Mutational analysis of a minibinder against Pseudomonas Immunity protein 53

Target, Immunity protein 53 from Pseudomonas: MHNVRLIKYVWTHQTPEISSEWSKFLLEVELPFVPFHGLNIQLPDQRAWRIRDVEWNVEEQTFRCHIEDQFMNLLDVDDSYEDWIDTLLECGWELSGRYTNEHNNT

Starting minibinder, 93 residues: GVEVERDGDRTTITGDVRRRDRNEVERAIMDFFMRQPRPNNITVRIIVTDPPTGDQDAPTRITVIFIAEPSNPNAQRLIAAFDRFLRRVVAQQ

Backbone model:
């Protein structure tokens, strides 16, 4: 069995550059094979997540797999950053960090 | 240099960078947080304060505020690592 850490970012807007907040989510799983780019992982009671990038971390003996980022479409009144956070937590993802980007002028 | 203030769960780290390096530094800060290998259960505010328009020589101020319990070892390691990272960035100016 191989230790795999799935990594997913959630952004408040349509791109990282215009997002005012973003969150990092982690999910630890074990796979009987080495994960690869393009693999779809079907988790219980969730959609399948597609692996975009794979990194072996020697220090932690873990495959770090980046899942495609989640962005918000402001034209969809039901598309909510906080609802995505709640949904991922309910599905067993761990919120590793919450980040706010603020730009001030003087 | 870089200033650090601590008050309970809040740690504030502040540094000045050249205005022309602002976007590069902001991207480097985001990359720093994305590359962290361990869960740290932390809330972070990244505040970039620009000087008045037209003053090319005035620095951009970076303020990063961490909210984490003092007893959280992964969060405290992250805060210490960011302190070292930002000091390197400022020293290279």
């Amino acid at each position: 069995m191989h230790n795999v850490r799935l990594i997913k970012y959630v952004w408040t807007h349509q791109t990282p550059e215009i997002s005012s907040e973003w969150s990092k989510f982690l999910l630890e799983v074990e796979l009987p094979f080495v994960p690869f780019h393009g693999l779809n992982i079907q988790l219980p009671d969730q959609r399948a997540w597609r692996i975009r990038d794979v990194e072996w971390n020697v220090e932690e003996q873990t495959f770090r797999c980046h899942i495609e980022d989640q962005f918000m479409n402001l034209l969809d009144v039901d598309d909510s950053y906080e609802d995505w956070i709640d949904t991922l937590l309910e599905c067993g993802w761990e919120l590793s960090g919450r980040y706010t980007n603020e730009h001030n002028n003087t | 240099g870089v200033e650090v203030e601590r008050d309970g769960d809040r740690t504030t780290i502040t540094g000045d960078v050249r205005r022309r390096d602002r976007n590069e530094v902001e991207r480097a800060i985001m990359d720093f947080f994305m590359r962290q290998p361990r869960p740290n259960n932390i809330t972070v505010r990244i505040i970039v304060t620009d000087p008045p328009t037209g003053d090319q020589d005035a620095p951009t101020r970076i303020t990063v505020i961490f909210i984490a319990e003092p007893s959280n070892p992964n969060a405290q390691r992250l805060i210490a690592a960011f302190d070292r990272f930002l000091r390197r960035v400022v020293a290279q100016q």

The site centres on the target's C-terminal strand, whose backbone pairs with the binder's third strand between target Ser96 and Thr106. The binder's first helix lies against target Tyr9, Trp11, Trp22 and Tyr99, and the following loop passes target Arg5, Lys24 and Leu26. All structures and binding effects described here are computed, not measured. Each binder mutant is built on and compared with the reference, the best design up to that point.

For the Glu24Ala/Arg38Asp mutant, the predicted binding affinity improves. Loop residue Arg38 only grazes the target, whereas Asp38 forms salt bridges with target Arg5, Lys24 and Arg64 and rests against Leu26. Position 24, in the first helix, makes no lasting contact in either form, so the charge reversal beside a basic patch is the likelier cause. This mutant becomes the reference.

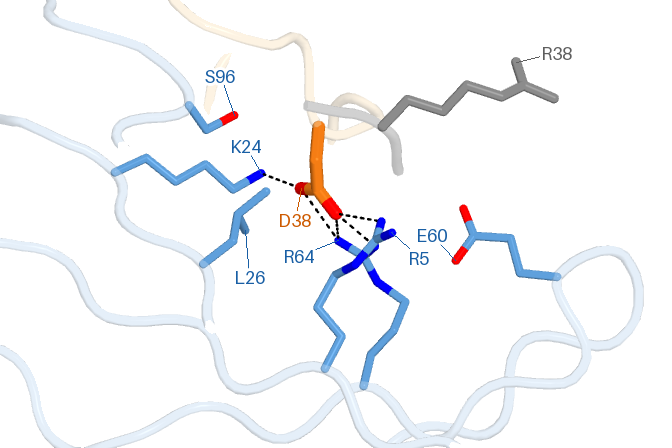
Arg38Asp beside target Arg5, Lys24 and Arg64, with the old side chain gray, the new one orange and target residues blue. In every panel, a dashed line is a polar contact in that particular model; the text follows the consensus of the predictions, so the two can differ.

All told, the Glu26Arg/Ile42Val/Thr43Ser mutant is predicted to bind about as well as the reference. Helix residue 26 loses its hydrogen bond and packing with target His103. In the strand, Val42 keeps the backbone bonds to target Ser96 and Arg98, and residue 43 stays marginal. The Glu26 contact appears dispensable here, and the reference is unchanged.

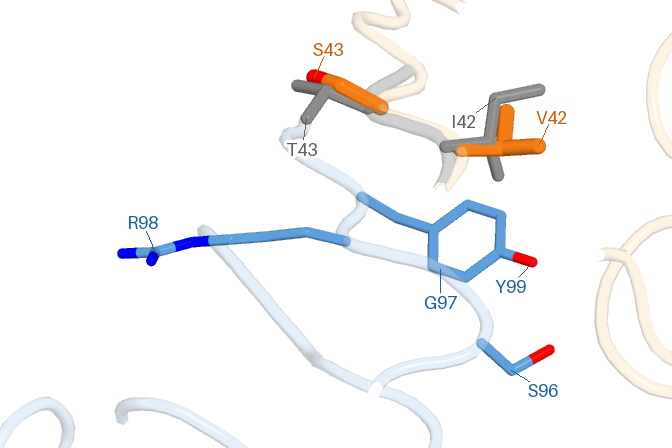
Ile42Val and Thr43Ser opposite target Ser96 to Tyr99.

The Arg22Met/Glu26Tyr/Ile46Met mutant is expected to bind far worse. Met22 loses a faint contact with target His103, and Tyr26 hydrogen-bonds to target Asn101 instead of His103. Met46 preserves the strand pairing, but binder Arg45 loses its salt bridge to target Glu102, and binder Thr49 leaves target Asn104. No single mutation can be blamed.

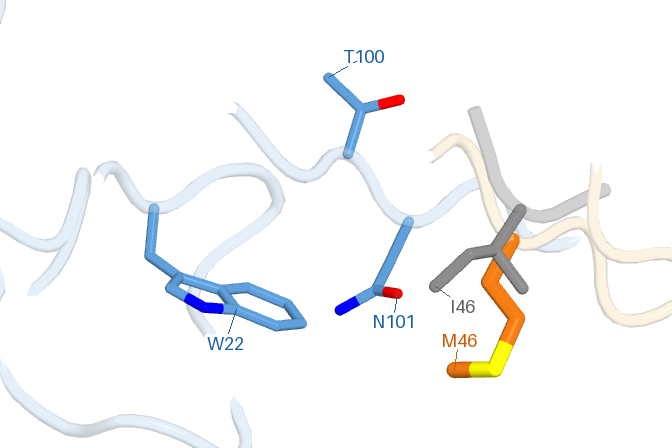
Ile46Met near target Trp22, Thr100 and Asn101.

For the Val44Met/Ile47His/Pro51Thr mutant, the computed affinity declines steeply. In the reference, Val44 pairs with target Arg98 and Thr100 and sits against Tyr99, Ile47 lies against target Glu102, and loop residue Pro51 is peripheral. Methionine may be too long for position 44, but the mutant cannot be placed reliably on the target, leaving no new contacts to examine.

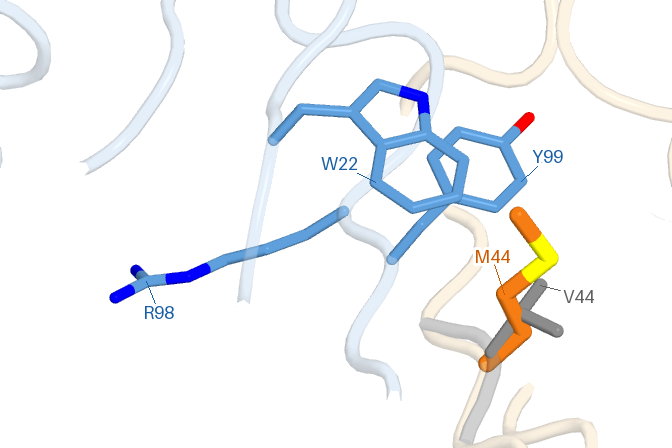
Val44Met, superimposed on the reference pose, with target Trp22, Arg98 and Tyr99.

Overall, the Arg10Glu/Pro37Asp/Val48Thr mutant is predicted to bind more strongly. Loop residue Pro37 scarcely reaches the target, but Asp37 forms salt bridges with target Arg5, Lys24 and Arg64, largely taking over from Asp38. The backbone of binder Met34 also gains hydrogen bonds to target Lys24 and Arg64. Residue 10, in the second strand, stays clear of the target, and Thr48 keeps valine's contacts, which suggests that the gain comes from a better-placed acid. All three mutations enter the reference.

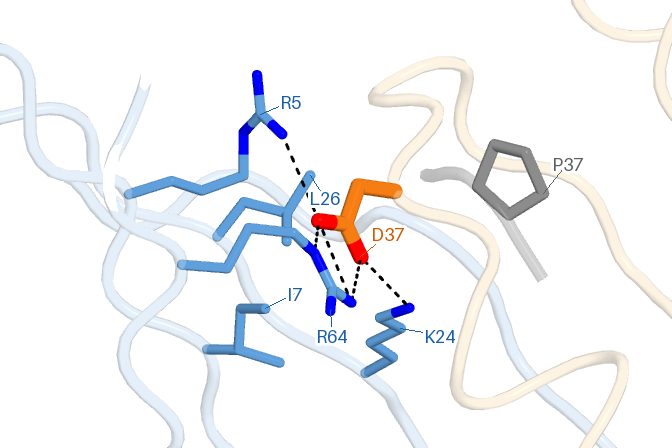
Pro37Asp among target Arg5, Lys24, Leu26 and Arg64.

The Asp21Asn/Asp38Trp/Arg84Glu mutant is expected to bind better. Helix positions 21 and 84 have no persistent target contact before or after, and Trp38 makes the same backbone hydrogen bond to target Ser96 as Asp38. Binder Gln36 gains a backbone bond to that serine, while binder Thr48 loses its packing with target His103. The acid at 38 seems unnecessary once Asp37 is present, but the contacts do not clearly explain the gain. This mutant becomes the reference.

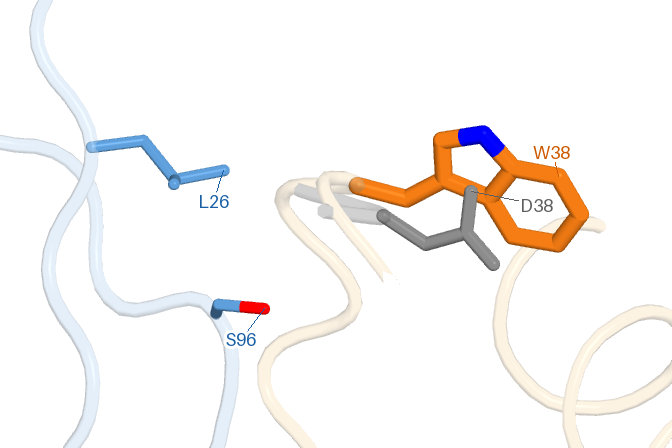
Asp38Trp near target Leu26 and Ser96.

For the Phe33Leu/Gln36Leu mutant, the modelled affinity falls sharply. Helix residue Leu33 still meets target Tyr99 but loses its backbone bond to Lys24, and loop residue Leu36 loses the bond to target Ser96. Binder Met34 also parts from target Trp22, Lys24 and Arg64. The end of the helix probably sits less well, despite some new packing elsewhere.

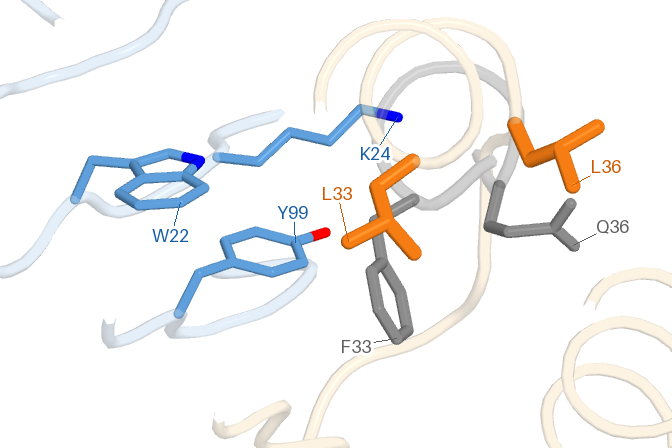
Phe33Leu and Gln36Leu with target Trp22, Lys24 and Tyr99.

Taken as a whole, the Phe33Leu/Gln36Glu/Pro52His mutant is predicted to bind more weakly. Positions 33 and 36 lose the same backbone bonds as in the preceding mutant, and binder Met34 again leaves target Trp22 and Arg64. Loop residue His52 touches target Thr106 as proline does. The shared Phe33Leu is a plausible cause, although Gln36 is also replaced in both mutants.

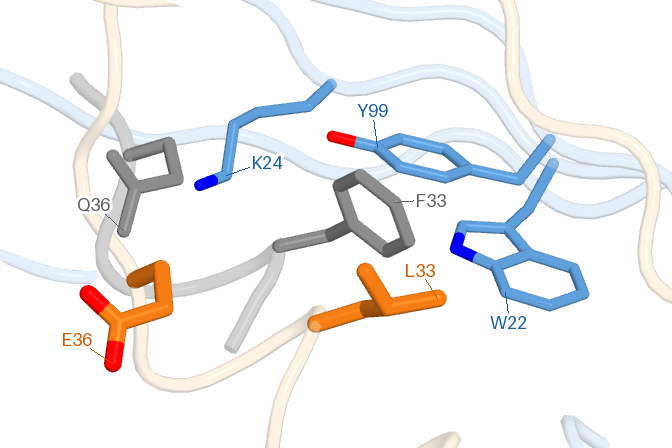
Phe33Leu and Gln36Glu with target Trp22, Lys24 and Tyr99.

The Thr43Val/Ile46Leu/Ile47Met mutant is expected to bind much worse. All three strand positions keep their contacts: Val43 brushes target Arg98, Leu46 pairs with target Thr100 and Glu102, and Met47 lies against that glutamate. Leu46 even adds packing with target Asn101, so the contacts leave this loss unexplained.

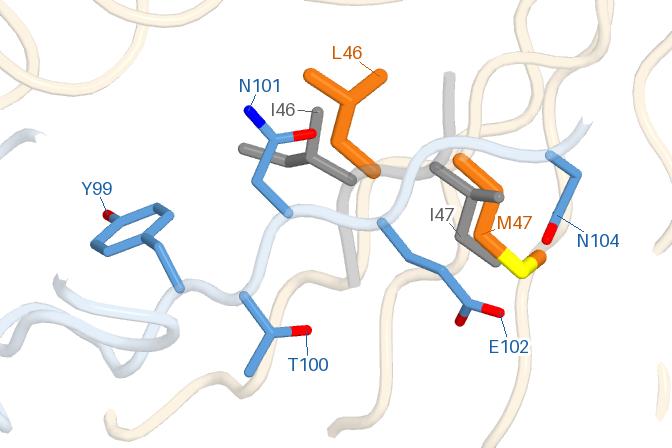
Ile46Leu and Ile47Met along target Tyr99 to Glu102 and Asn104.

For the Glu26Phe/Ile42Val/Asp50Asn mutant, the predicted affinity declines greatly. Phe26 trades the hydrogen bond to target His103 for packing against Asn101 and His103. Val42 and Asn50 keep their strand pairing, and Asn50 adds a hydrogen bond to target Asn105. However, binder Gln36, Asn41 and Thr49 lose contacts with target Ser96, Leu95 and Thr106, respectively, which may outweigh the additions.

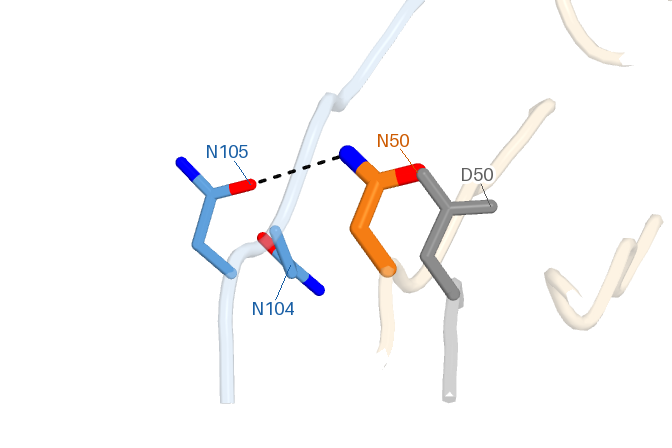
Asp50Asn beside target Asn104 and Asn105.

All told, the Asp37Pro/Trp38Arg/Thr48Val mutant is computed to bind far more weakly. It restores three starting residues. Val48 regains packing with target His103, but Pro37 offers only a backbone bond to target Arg5 in place of the salt bridges, and Arg38 loses the bond to target Ser96. The loop now presents a positive charge to a basic patch, a likely reason for the loss.

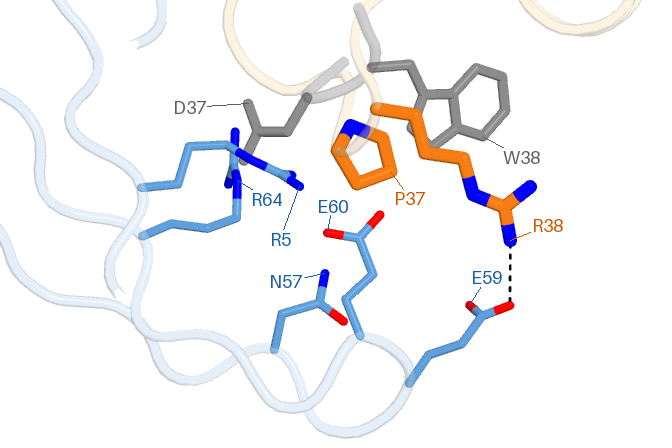
Asp37Pro and Trp38Arg, with the reference binder superimposed on the new pose, near target Arg5, Glu60 and Arg64.

The Asp37Ala/Pro51Leu mutant is predicted to bind far worse. Ala37 touches target Ile7 and Arg64 and makes a backbone bond to Arg5, but cannot form salt bridges. Binder Met34 loses contacts with target Trp22, Lys24 and Arg64. Because residue 51 remains marginal, the missing carboxylate is the more probable cause.

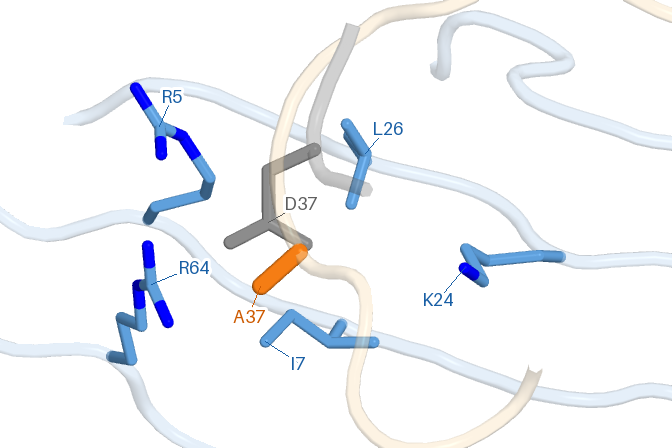
Asp37Ala among target Arg5, Ile7, Lys24 and Arg64.

For the Phe33Glu/Asp37Phe/Ile46Pro mutant, the computed affinity drops steeply. No dependable model of the complex emerges, so any explanation rests on the reference. Glu33 puts a charge where a ring meets target Tyr99, and Phe37 removes the loop's acid. Pro46 lacks the amide hydrogen needed for regular pairing with the target strand.

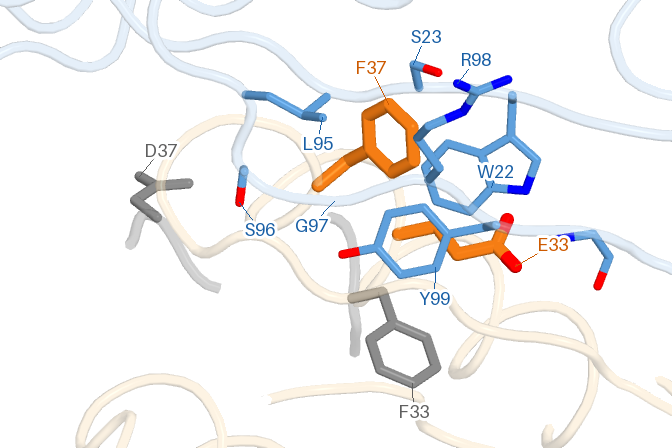
Asp37Phe and Phe33Glu, superimposed on the reference pose, with target Trp22, Ser23 and Leu95 to Thr100.

Overall, the Asp37Tyr/Val44Ser/Thr49Leu mutant is predicted to bind much more weakly. Its position on the target is also uncertain. Tyr37 lacks the charge for the salt bridges, and the small, polar Ser44 presumably covers target Tyr99 less well than valine. The effect of replacing Thr49, which lies against target Asn104 and Thr106, is unknown.

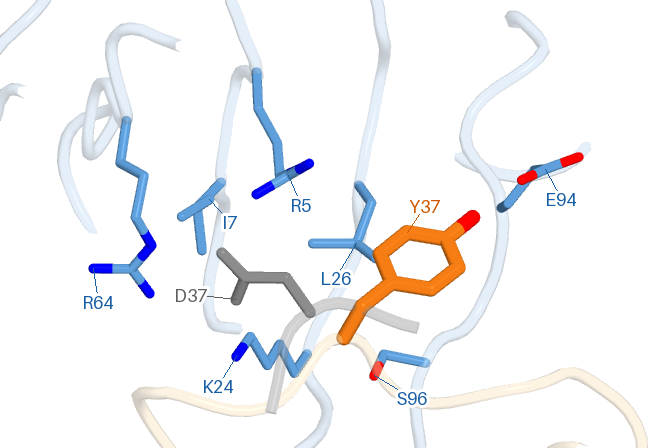
Asp37Tyr, superimposed on the reference pose, near target Arg5, Lys24 and Arg64.

The Glu26Gln/Met34Leu/Ile46Pro mutant is expected to bind far worse. It too yields no trustworthy complex. Branched leucine may fit less well than flexible Met34 among target Tyr9, Trp11 and Trp22, whereas Gln26 could in principle keep the hydrogen bond to target His103. Both Pro46 mutants lack a reliable pose, consistent with disrupted strand pairing, though neither isolates the proline.

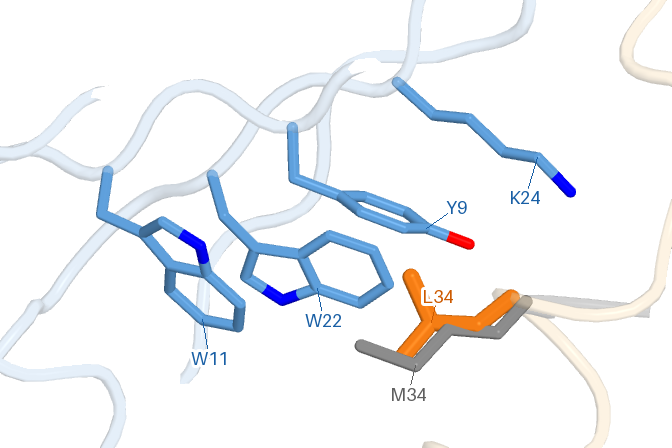
Met34Leu, superimposed on the reference pose, with target Tyr9, Trp11, Trp22 and Lys24.

For the Pro39Glu/Arg45Phe/Ile47His mutant, the modelled affinity declines sharply. Loop residue Pro39 rests against target Glu94, whereas Glu39 touches target Leu26 and brings a like charge close to Glu94. Phe45 exchanges the salt bridge with target Glu102 for packing against Thr100, and binder Met34 again loses contacts. His47 adds a hydrogen bond to target Glu102, apparently too little to offset the poorer charge matching.

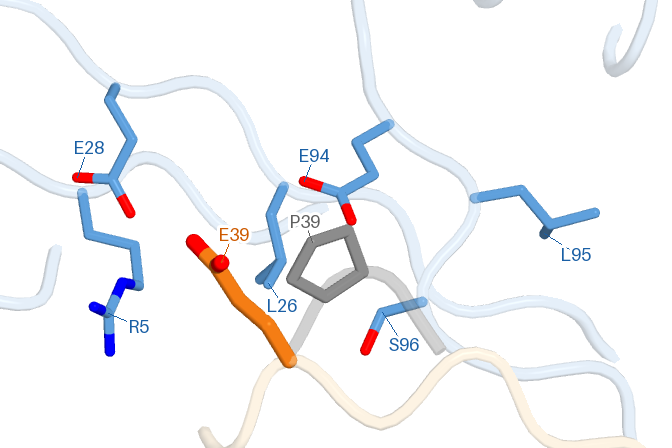
Pro39Glu near target Leu26, Glu28 and Glu94.

Taken as a whole, the Arg35Lys/Asp37Glu/Ile42Val mutant is predicted to bind far more weakly. Glu37 keeps the salt bridge to target Arg64 but loses those to Arg5 and Lys24, and lies near target Glu55 as well as Glu60. Helix residue 35 loses only faint contacts, while binder Met34 and Gln36 each lose some hold on the target. Val42 stays paired and is tolerated in an earlier mutant, so the extra length of glutamate is the leading suspect.

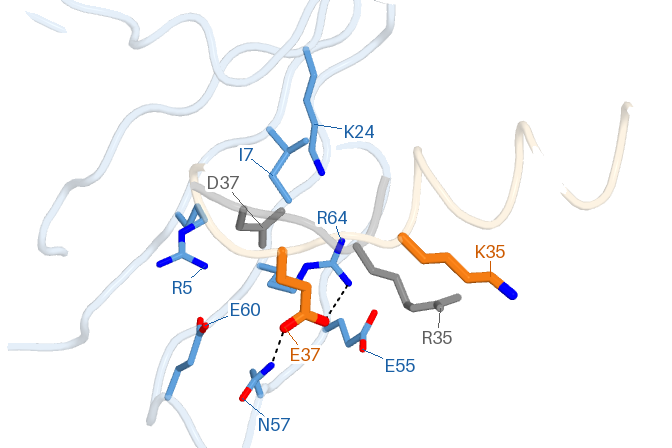
Asp37Glu and Arg35Lys with target Arg5, Lys24, Glu55, Glu60 and Arg64.

The best design carries Arg10Glu/Asp21Asn/Glu24Ala/Pro37Asp/Arg38Trp/Val48Thr/Arg84Glu and is predicted to bind far better than the starting design, with a confidently modelled interface.

Final sequence: GVEVERDGDETTITGDVRRRNRNAVERAIMDFFMRQDWPNNITVRIITTDPPTGDQDAPTRITVIFIAEPSNPNAQRLIAAFDEFLRRVVAQQ

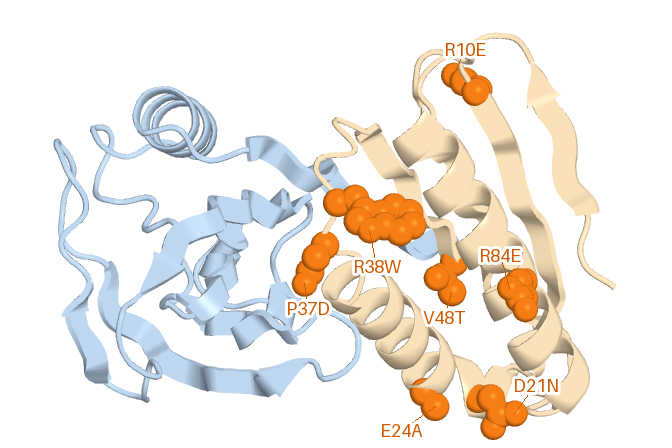
The final complex, with the target pale blue, the binder pale orange and side chains that differ from the start as orange spheres.

The predictions favor a binder that pairs with the target's C-terminal strand through binder residues 40 to 50. The preferred strand has a compact hydrophobic Val44 against target Tyr99, a basic Arg45 facing target Glu102, and isoleucines at 46 and 47. On the helix, the favored residues are hydrophobic Met30 and Met34 over the target's Tyr9, Trp11 and Trp22 cluster, and aromatic Phe33 against target Tyr99. Most of these preferences are inferred from combined mutations, and Met30 is never varied.

The clearest predicted preference is for a short acid, Asp37, facing target Arg5, Lys24 and Arg64, in a loop that retains Gln36 and Pro39. Every mutant that replaces Asp37, even with glutamate, is computed to bind far worse, although each carries other changes. The predictions also argue against a positive charge at binder position 38, an acid beside target Glu94, and proline within the pairing strand. Even conservative strand substitutions warrant caution, since preserved contacts do not ensure preserved predicted affinity.